The target was a DinB family protein from Croceimicrobium.

Target sequence: MNRAEILDKLSAQHQDLMAYLSKLDDDQIHQQKEGKWSALQNMDHLLKSIQVVNPAVRKPGFLLRQAFGRPNREARSYEGLVQRYQERLQGAEAKAPKQYEAADSRQLNRQDVLKEYDQEVQRLLQYLGKVKEAKLDRTLLPHPLLGKLLMRELFYFMHYHTIHHWEAIKKSVA

Starting minibinder sequence: MRRLRRIYRRLYEEFKAINDRYEALEAELDRLFASGEGGSRRVRERQRELVRLAEEAIAAMLALLDAMEAVLREARRRR

Modelled complex:
């Protein structure tokens, strides 16, 4: 996918997710099944993730290359990245319950989490609308499960990461 | 300026130490997955360590790059 296609997919996904979340009442958004996160805890996780991504992708490309090196490969396809993430996620999930016991869902403020998340997504989309296509393939960023990703692959990850947690949200309210 | 350079130097050393460990562990995990050991306890332990190192590396990188930008901004201001 090129920059414009990635921008379109992320924008459409965000609009659909916000519309979905707006229909959940307070009991639904805080509902938890045994050992799983609530919808709002999933959104807080997505918020914290994008809060790290936004300042990182905005750094000058030469500084990112100085810190993390230059790519020596082409970007994986979206589907190839998803397969790699799913394979690696199985191992990390064995660790997750102990480290990702967030504060109780009711300690999170729904309006703050969703407003901040929307703001961070709008910031990401604004940047993606400006970034040069070449930077997507000439910069690397580390990922906790996938290793170093080209910036293009990081944007693929942002899209699928939202799908993954949105599925968890649907299960939490079902 | 001296304080900015000292902060930058310390942040660079901290980042480098974390990033070197991250890269070594990433290479080990790639070998284990390539050899068919992707479901092993060793892989799960290494993945948990990689998660911690990636979080530390990103935080250290952001701090380092903020310090580097501050040095560059100060240098332009003095010109």
């Amino acid at each position: 996918m090129n920059r414009a296609e990635i921008l379109d997919k992320l924008s459409a996904q965000h609009q659909d997710l916000m519309a979905y979340l707006s229909k959940l009442d307070d009991d639904q958004i805080h509902q938890q099944k045994e050992g799983k996160w609530s919808a709002l805890q999933n959104m807080d996780h997505l918020l914290k993730s994008i809060q790290v991504v936004n300042p990182a992708v905005r750094k000058p490309g030469f500084l990112l290359r100085q810190a993390f090196g230059r790519p020596n490969r082409e970007a994986r396809s979206y589907e190839g990245l998803v397969q790699r993430y799913q394979e690696r996620l199985q191992g990390a999930e064995a660790k997750a319950p102990k480290q990702y016991e967030a504060a109780d869902s009711r300690q999170l403020n729904r309006q703050d989490v969703l407003k901040e998340y929307d703001q961070e997504v709008q910031r990401l989309l604004q940047y993606l609308g400006k970034v040069k296509e070449a930077k997507l393939d000439r910069t690397l960023l580390p990922h906790p499960l996938l290793g170093k990703l080209l910036m293009r692959e990081l944007f693929y990850f942002m899209h699928y990461h939202t799908i993954h947690h949105w599925e968890a949200i649907k299960k939490s309210v079902a | 300026m001296r304080r900015l350079r000292r902060i930058y130097r310390r942040l660079y050393e901290e980042f480098k130490a974390i990033n070197d460990r991250y890269e070594a562990l990433e290479a080990e995990l790639d070998r284990l997955f390539a050899s068919g050991e992707g479901g092993s306890r060793r892989v799960r332990e290494r993945q948990r360590e990689l998660v911690r190192l990636a979080e530390e590396a990103i935080a250290a990188m952001l701090a380092l790059l903020d310090a580097m930008e501050a040095v560059l901004r100060e240098a332009r201001r003095r010109r």

Binding was never measured; all structures and effects described here are computed predictions.

Where F33->W was made in the binder's first helix, predicted affinity was roughly preserved. The starting design, which served as the baseline, could not be placed reliably on the target. In the variant, W33 lay against target E87 and R88, but this contact brought no clear advantage and the mutation was not kept.

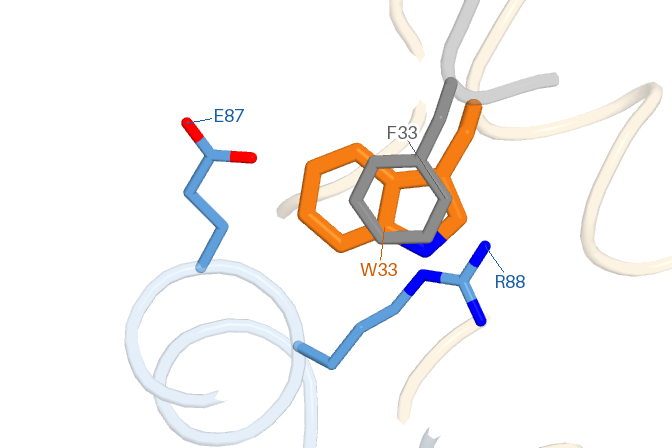
F33->W beside target E87 and R88, with the old side chain in gray, the new one in orange and target residues in blue. The close-ups each come from a single predicted structure, whose polar contacts are dashed; only those that persist from model to model count as bonds in the text.

In this binder, L50->V + L62->V did not appreciably alter predicted binding. Both mutations shortened hydrophobic side chains on the second helix. The binding mode was uncertain before and after, so no contacts could be compared, and both leucines were retained.

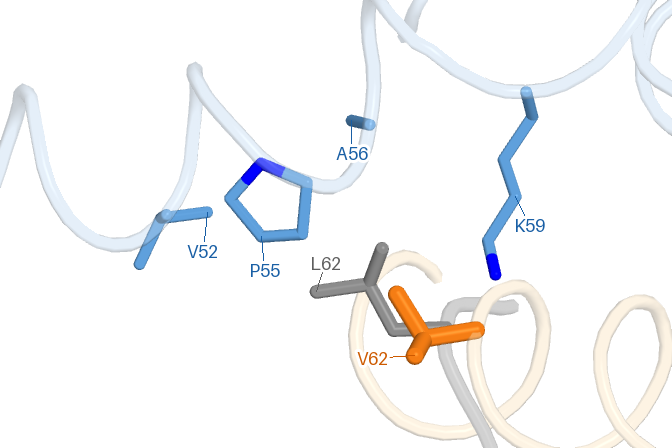
L62->V with target V52, P55, A56 and K59.

When E23->R + R52->A was introduced, the modelled complex was weaker. The pair reversed a charge on the binder's first helix and removed one from its second. With no dependable placement for either design, the loss could not be traced to a contact or to either mutation, and the pair was discarded.

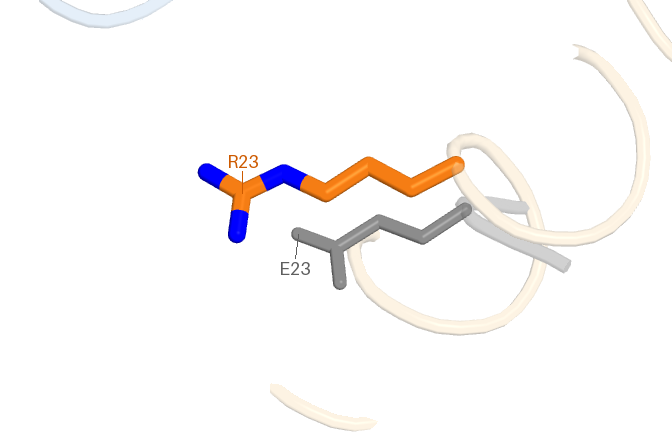
E23->R, with the old binder superimposed on the new pose and no target residue near enough to be drawn.

Introducing F33->K + M68->R into the binder decreased its predicted affinity. Two hydrophobic side chains became positively charged ones, which are generally more costly to bury. That may have contributed, although there were no trustworthy contacts to support the inference. The baseline was unchanged.

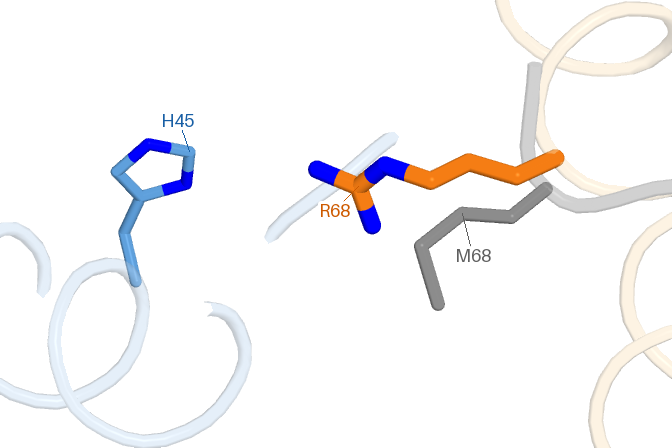
M68->R near target H45, with the old binder superimposed on the new pose.

The variant F33->L + Q47->D was predicted to be destabilizing for binding. It removed an aromatic ring from the binder and replaced a neutral amide with a shorter, acidic side chain. Its position on the target was unresolved, leaving the decline unexplained, and neither mutation was kept.

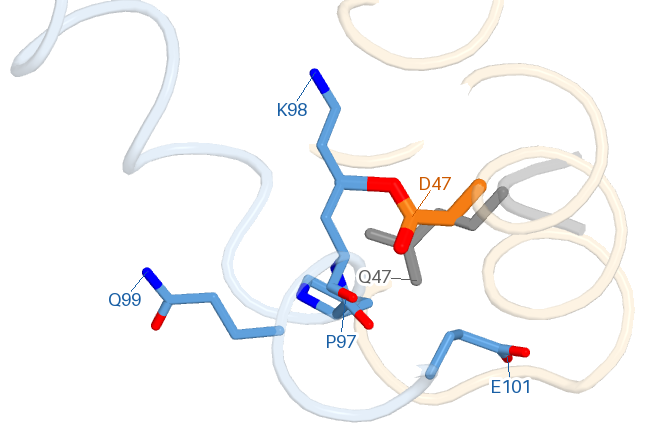
Q47->D near target P97, K98, Q99 and E101, with the old binder overlaid on the new pose.

Where A54->I + L65->G was made, computed affinity stayed near the baseline. The binder's second helix gained bulk at one position and lost a side chain at another. Glycine usually costs helix stability, but any such cost was not apparent between two designs that lacked a settled binding mode. The pair was set aside.

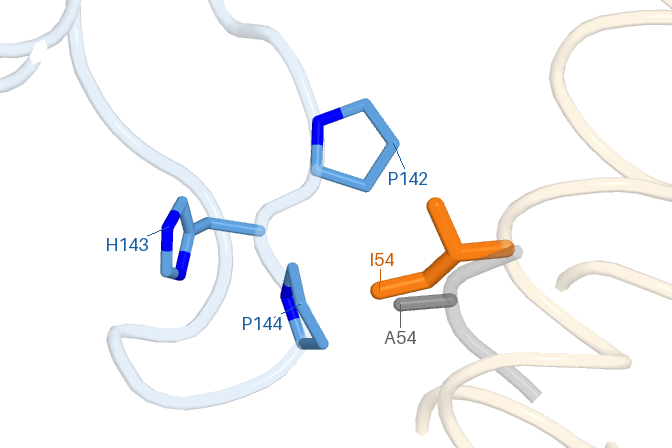
A54->I with target P142, H143 and P144.

In this binder, E69->N made little difference to predicted binding. The mutation removed a negative charge late in the second helix, and the new asparagine formed no persistent contact with the target. The starting design remained the baseline.

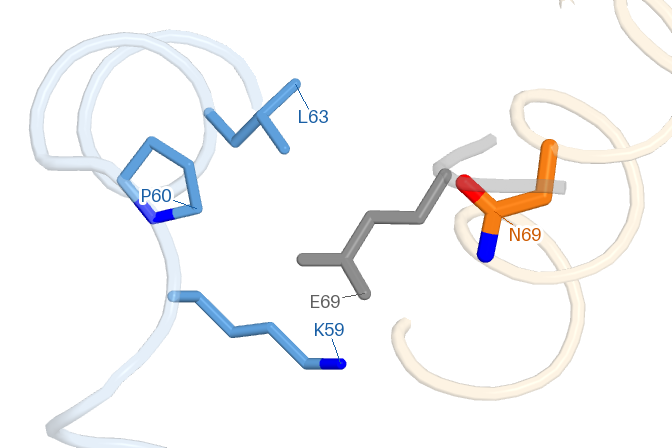
E69->N with target K59, P60 and L63.

When D30->L was introduced, the complex was predicted to be weaker. A carboxylate on the binder's first helix gave way to a hydrophobic group, so the result suggested that charge or polarity was useful there. Neither design was placed well enough to identify a partner, and D30 was retained.

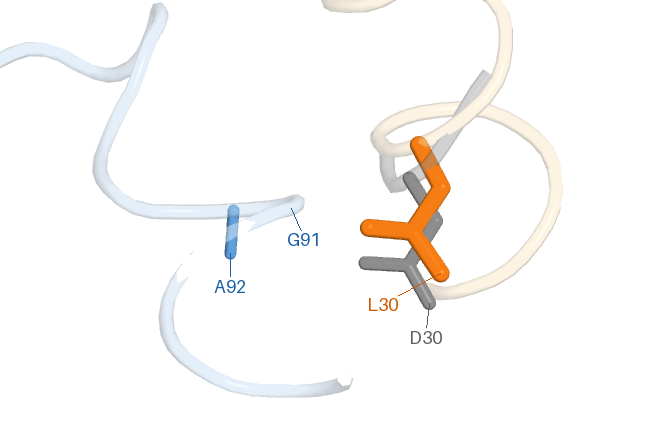
D30->L near target G91 and A92, with the old binder overlaid on the new pose.

Introducing V51->Y + I58->E left the binder's expected affinity essentially unchanged. An added aromatic ring and a new negative charge on the second helix left the binder's orientation as uncertain as before. Neither mutation was carried forward.

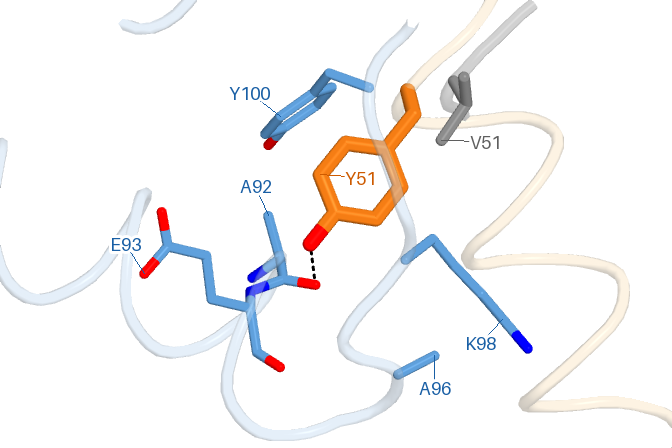
V51->Y near target A92, E93, A96, K98 and Y100, with the old binder superimposed on the new pose.

The variant R44->Q + L62->F was predicted to be stabilizing for binding. The binder now took up a defined position, with F62 resting against target P55, A56 and K59, while binder Q44 only grazed target G91. Proline, alanine and the aliphatic stem of lysine offer a nonpolar surface that plausibly suited the phenyl ring. Removing an arginine may also have helped near a site rich in basic residues, and the two contributions were not separated. This variant became the baseline.

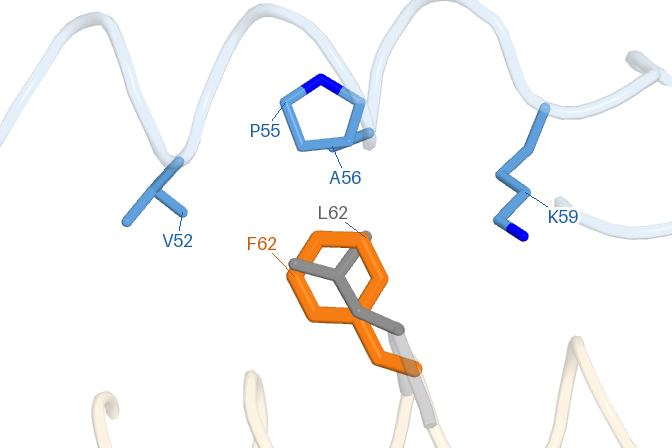
L62->F with target V52, P55, A56 and K59.

Where F33->Y was made on this baseline, predicted affinity was largely preserved. Both rings lay against target E87 and R88, and the tyrosine added a hydrogen bond to the E87 backbone. Elsewhere, binder Q47 lost its hydrogen bond to the backbone of target A92, and binder E69 lost contact with target L63. The gain and losses may have cancelled, and F33 was retained.

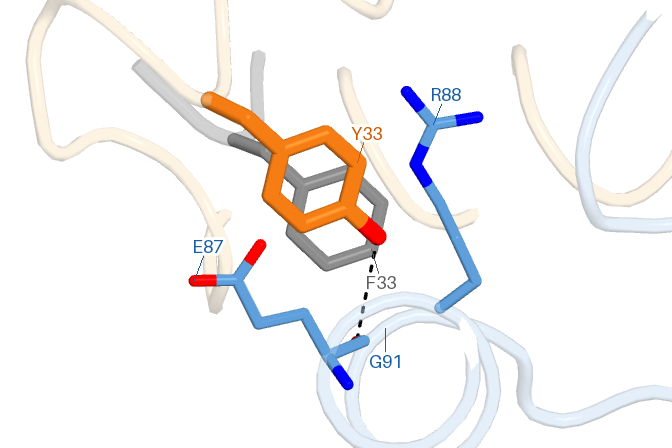
F33->Y with target E87, R88 and G91.

In this binder, E69->M boosted predicted binding. E69 had formed a salt bridge with target K59 and touched target L63, whereas the methionine had no lasting partner. Binder I58 gained contact with target P142, but the salt bridge from binder D66 to target K59 disappeared, as did the contacts of binder M68 and L72 with target Q66 and F62, respectively. The binder may have shifted to a better seating, although these contacts did not readily explain the gain. The mutation entered the baseline.

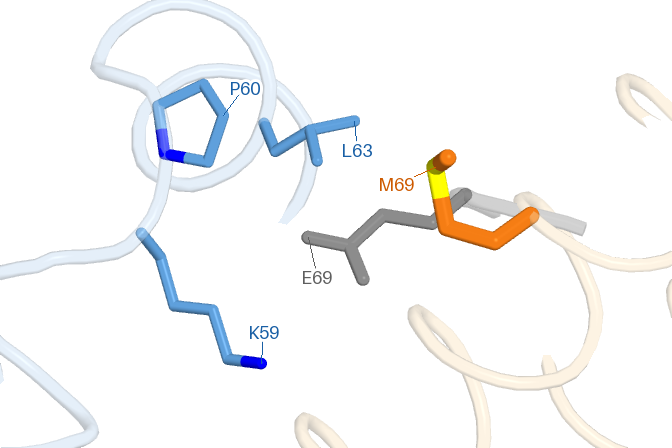
E69->M with target K59, P60 and L63.

When F33->Y + Q47->V was introduced, the modelled complex was far weaker, and the binder no longer had a reliable placement. In the baseline, binder F33 had met target E87 and R88, while binder Q47 had hydrogen-bonded to the backbone of target R88 and A92 and rested against A92 and L145. A valine side chain is shorter and cannot form those bonds. Because F33->Y alone had been neutral on the previous baseline, losing the glutamine was the likelier cause, though it was not isolated. The pair was rejected.

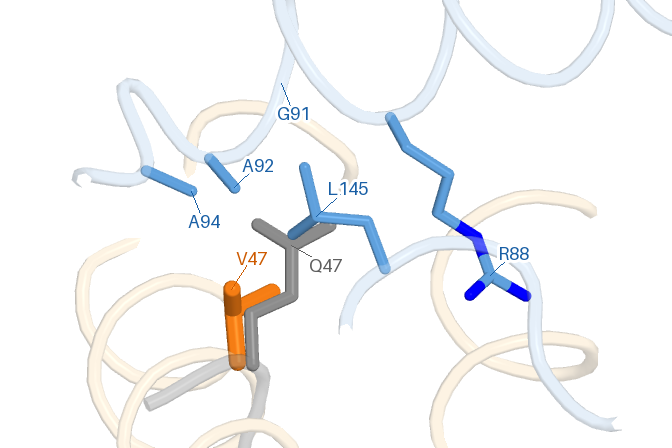
Q47->V with target R88, G91, A92, A94 and L145.

Introducing D66->N into the binder decreased its computed affinity. The aspartate had no consistent target contact in this baseline, and the asparagine only brushed target K59. Direct contacts therefore explained little, but neutralizing the side chain may have removed a longer-range attraction to that lysine. D66 was kept.

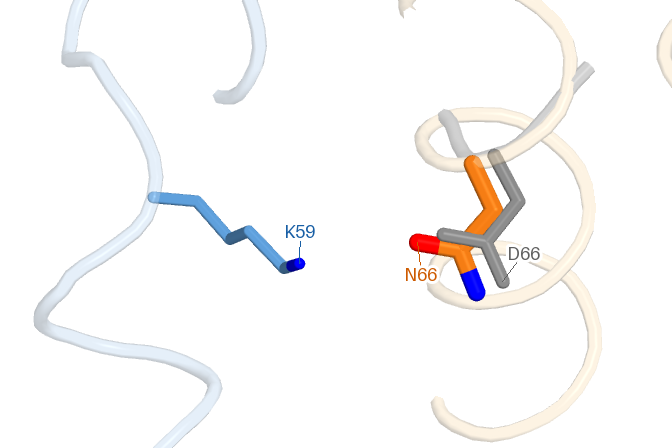
D66->N with target K59.

The variant N19->F + F33->Y was computed to be stabilizing for binding. Binder N19 had hydrogen-bonded to target K148, whereas F19 lay against both that lysine and target F68. Binder Y33 kept the ring contacts with target E87 and R88. Binder E26 gained packing and a salt bridge with target K148, and binder R48 came against target K95, while binder Y22 lost its packing with K148 and binder Q47 lost its bonds to the target backbone. Aromatic packing by F19 was a plausible source of the gain, given the earlier neutral result for F33->Y, but it was not tested alone. Both mutations were carried forward.

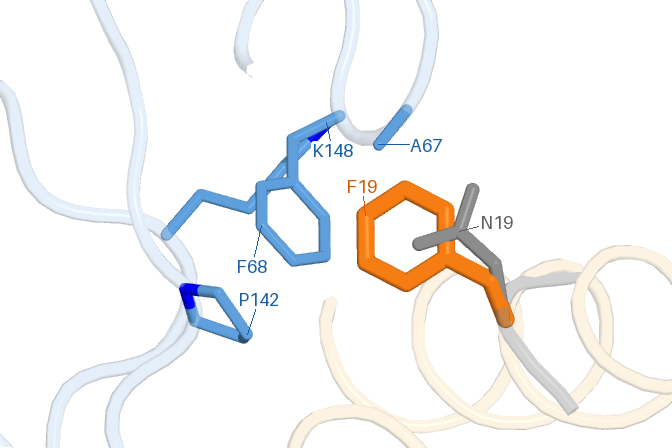
N19->F with target A67, F68, P142 and K148.

Where Y33->F + R48->Q was made, the binder's predicted affinity climbed. The restored phenylalanine still contacted target E87 and R88. Binder R48 had touched target K95 and hydrogen-bonded to its backbone, while Q48 had no stable partner. Binder Q47 regained its bond to the backbone of target R88, and the intermittent salt bridge from binder D66 to target K59 was lost. Removing the arginine may have eased charge repulsion or let the neighboring Q47 settle, but the reversion could also have contributed. The variant became the baseline.

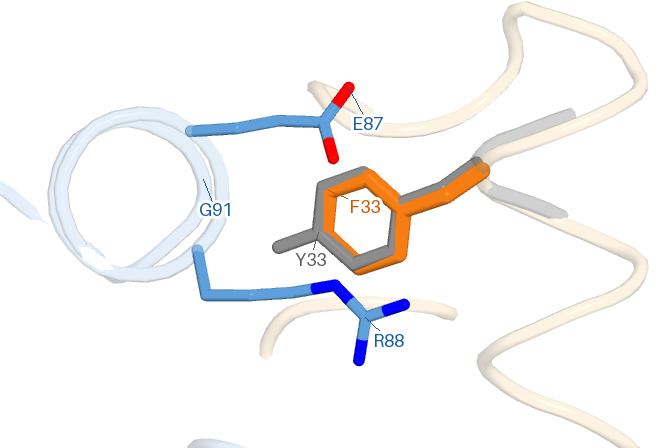
Y33->F with target E87, R88 and G91.

In this binder, Q47->I reduced predicted binding. The glutamine had hydrogen-bonded to the backbone of target R88 and A92, whereas isoleucine made only nonpolar contact with target A92 and L145. Hydrophobic packing apparently could not replace an amide that satisfied backbone polar groups, an inference consistent with the earlier variant containing Q47->V. Q47 was retained.

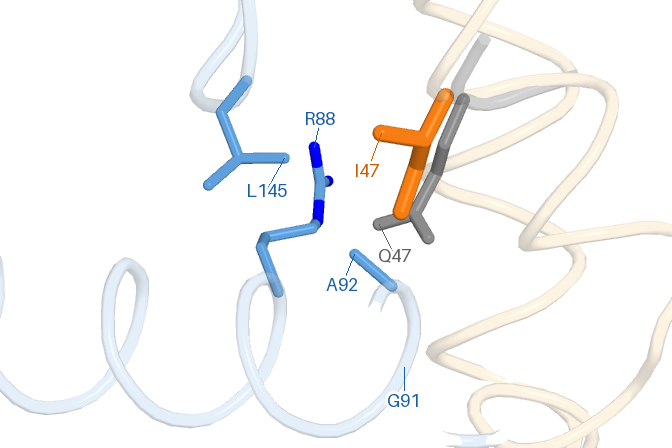
Q47->I with target R88, G91, A92 and L145.

When M61->F was introduced, the modelled complex was tighter. Binder M61 had reached only target F68, while the phenylalanine also met target K59, L64 and A67. The broader, more rigid ring probably filled this largely nonpolar patch more completely, and the mutation was kept.

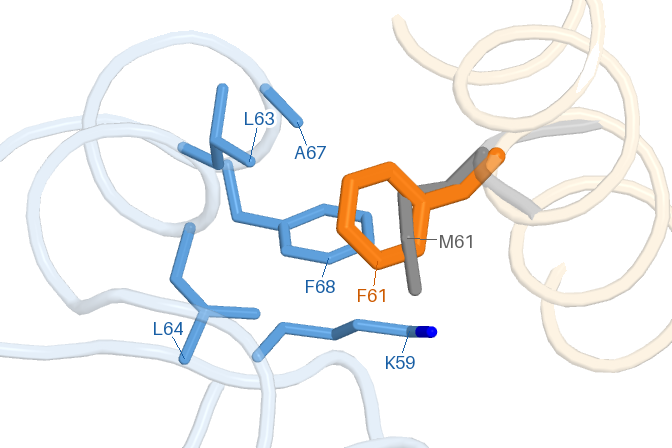
M61->F with target K59, L63, L64, A67 and F68.

This last variant was the best overall, with a confidently modelled interface and far better predicted binding than the starting design. It carried N19->F + R44->Q + R48->Q + M61->F + L62->F + E69->M, with position 33 back at its original phenylalanine.

Final sequence: MRRLRRIYRRLYEEFKAIFDRYEALEAELDRLFASGEGGSRRVQERQQELVRLAEEAIAAFFALLDAMMAVLREARRRR

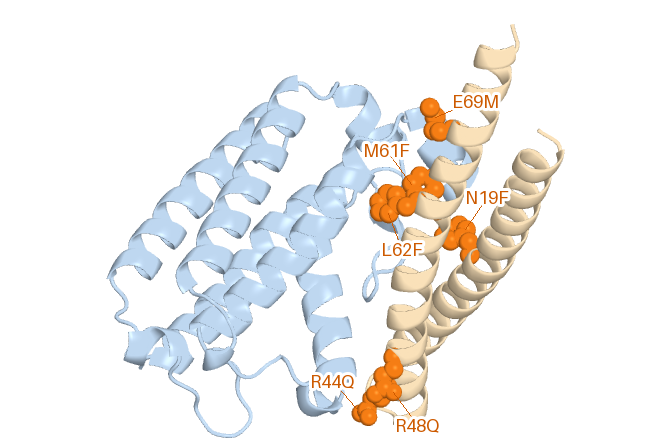
The final complex, with the target in pale blue, the binder in pale orange and side chains that differ from the start as orange spheres.

Overall, the predictions favored aromatic side chains at binder positions 19, 61 and 62. Binder F15, F19 and F61 gathered around target F68, binder F62 covered target P55, A56 and K59, and binder L65 and M68 extended this nonpolar face to target L63. Aliphatic side chains met another patch, with binder L50, V51 and A54 against target P144 and binder I58 against target P142. At binder position 33, phenylalanine was sufficient against target E87 and R88, and neither tyrosine nor tryptophan alone offered a clear gain.

The favored polar features were a glutamine at binder position 47, able to reach the backbone of target R88 and A92, and acidic residues facing the target's basic ones. In the final model, binder E23 and E26 formed salt bridges with target K148, binder D30 paired with target R84 and R88, and binder Y22 hydrogen-bonded to the backbone of target H143, G147 and K148. Uncharged residues at binder positions 44, 48 and 69 accompanied gains despite making little contact. The predictions argued against a branched hydrophobic residue at binder position 47, against removing the acids at 30 or 66 and, less certainly because the mutations were paired, against placing positive charges at 23, 33 or 68.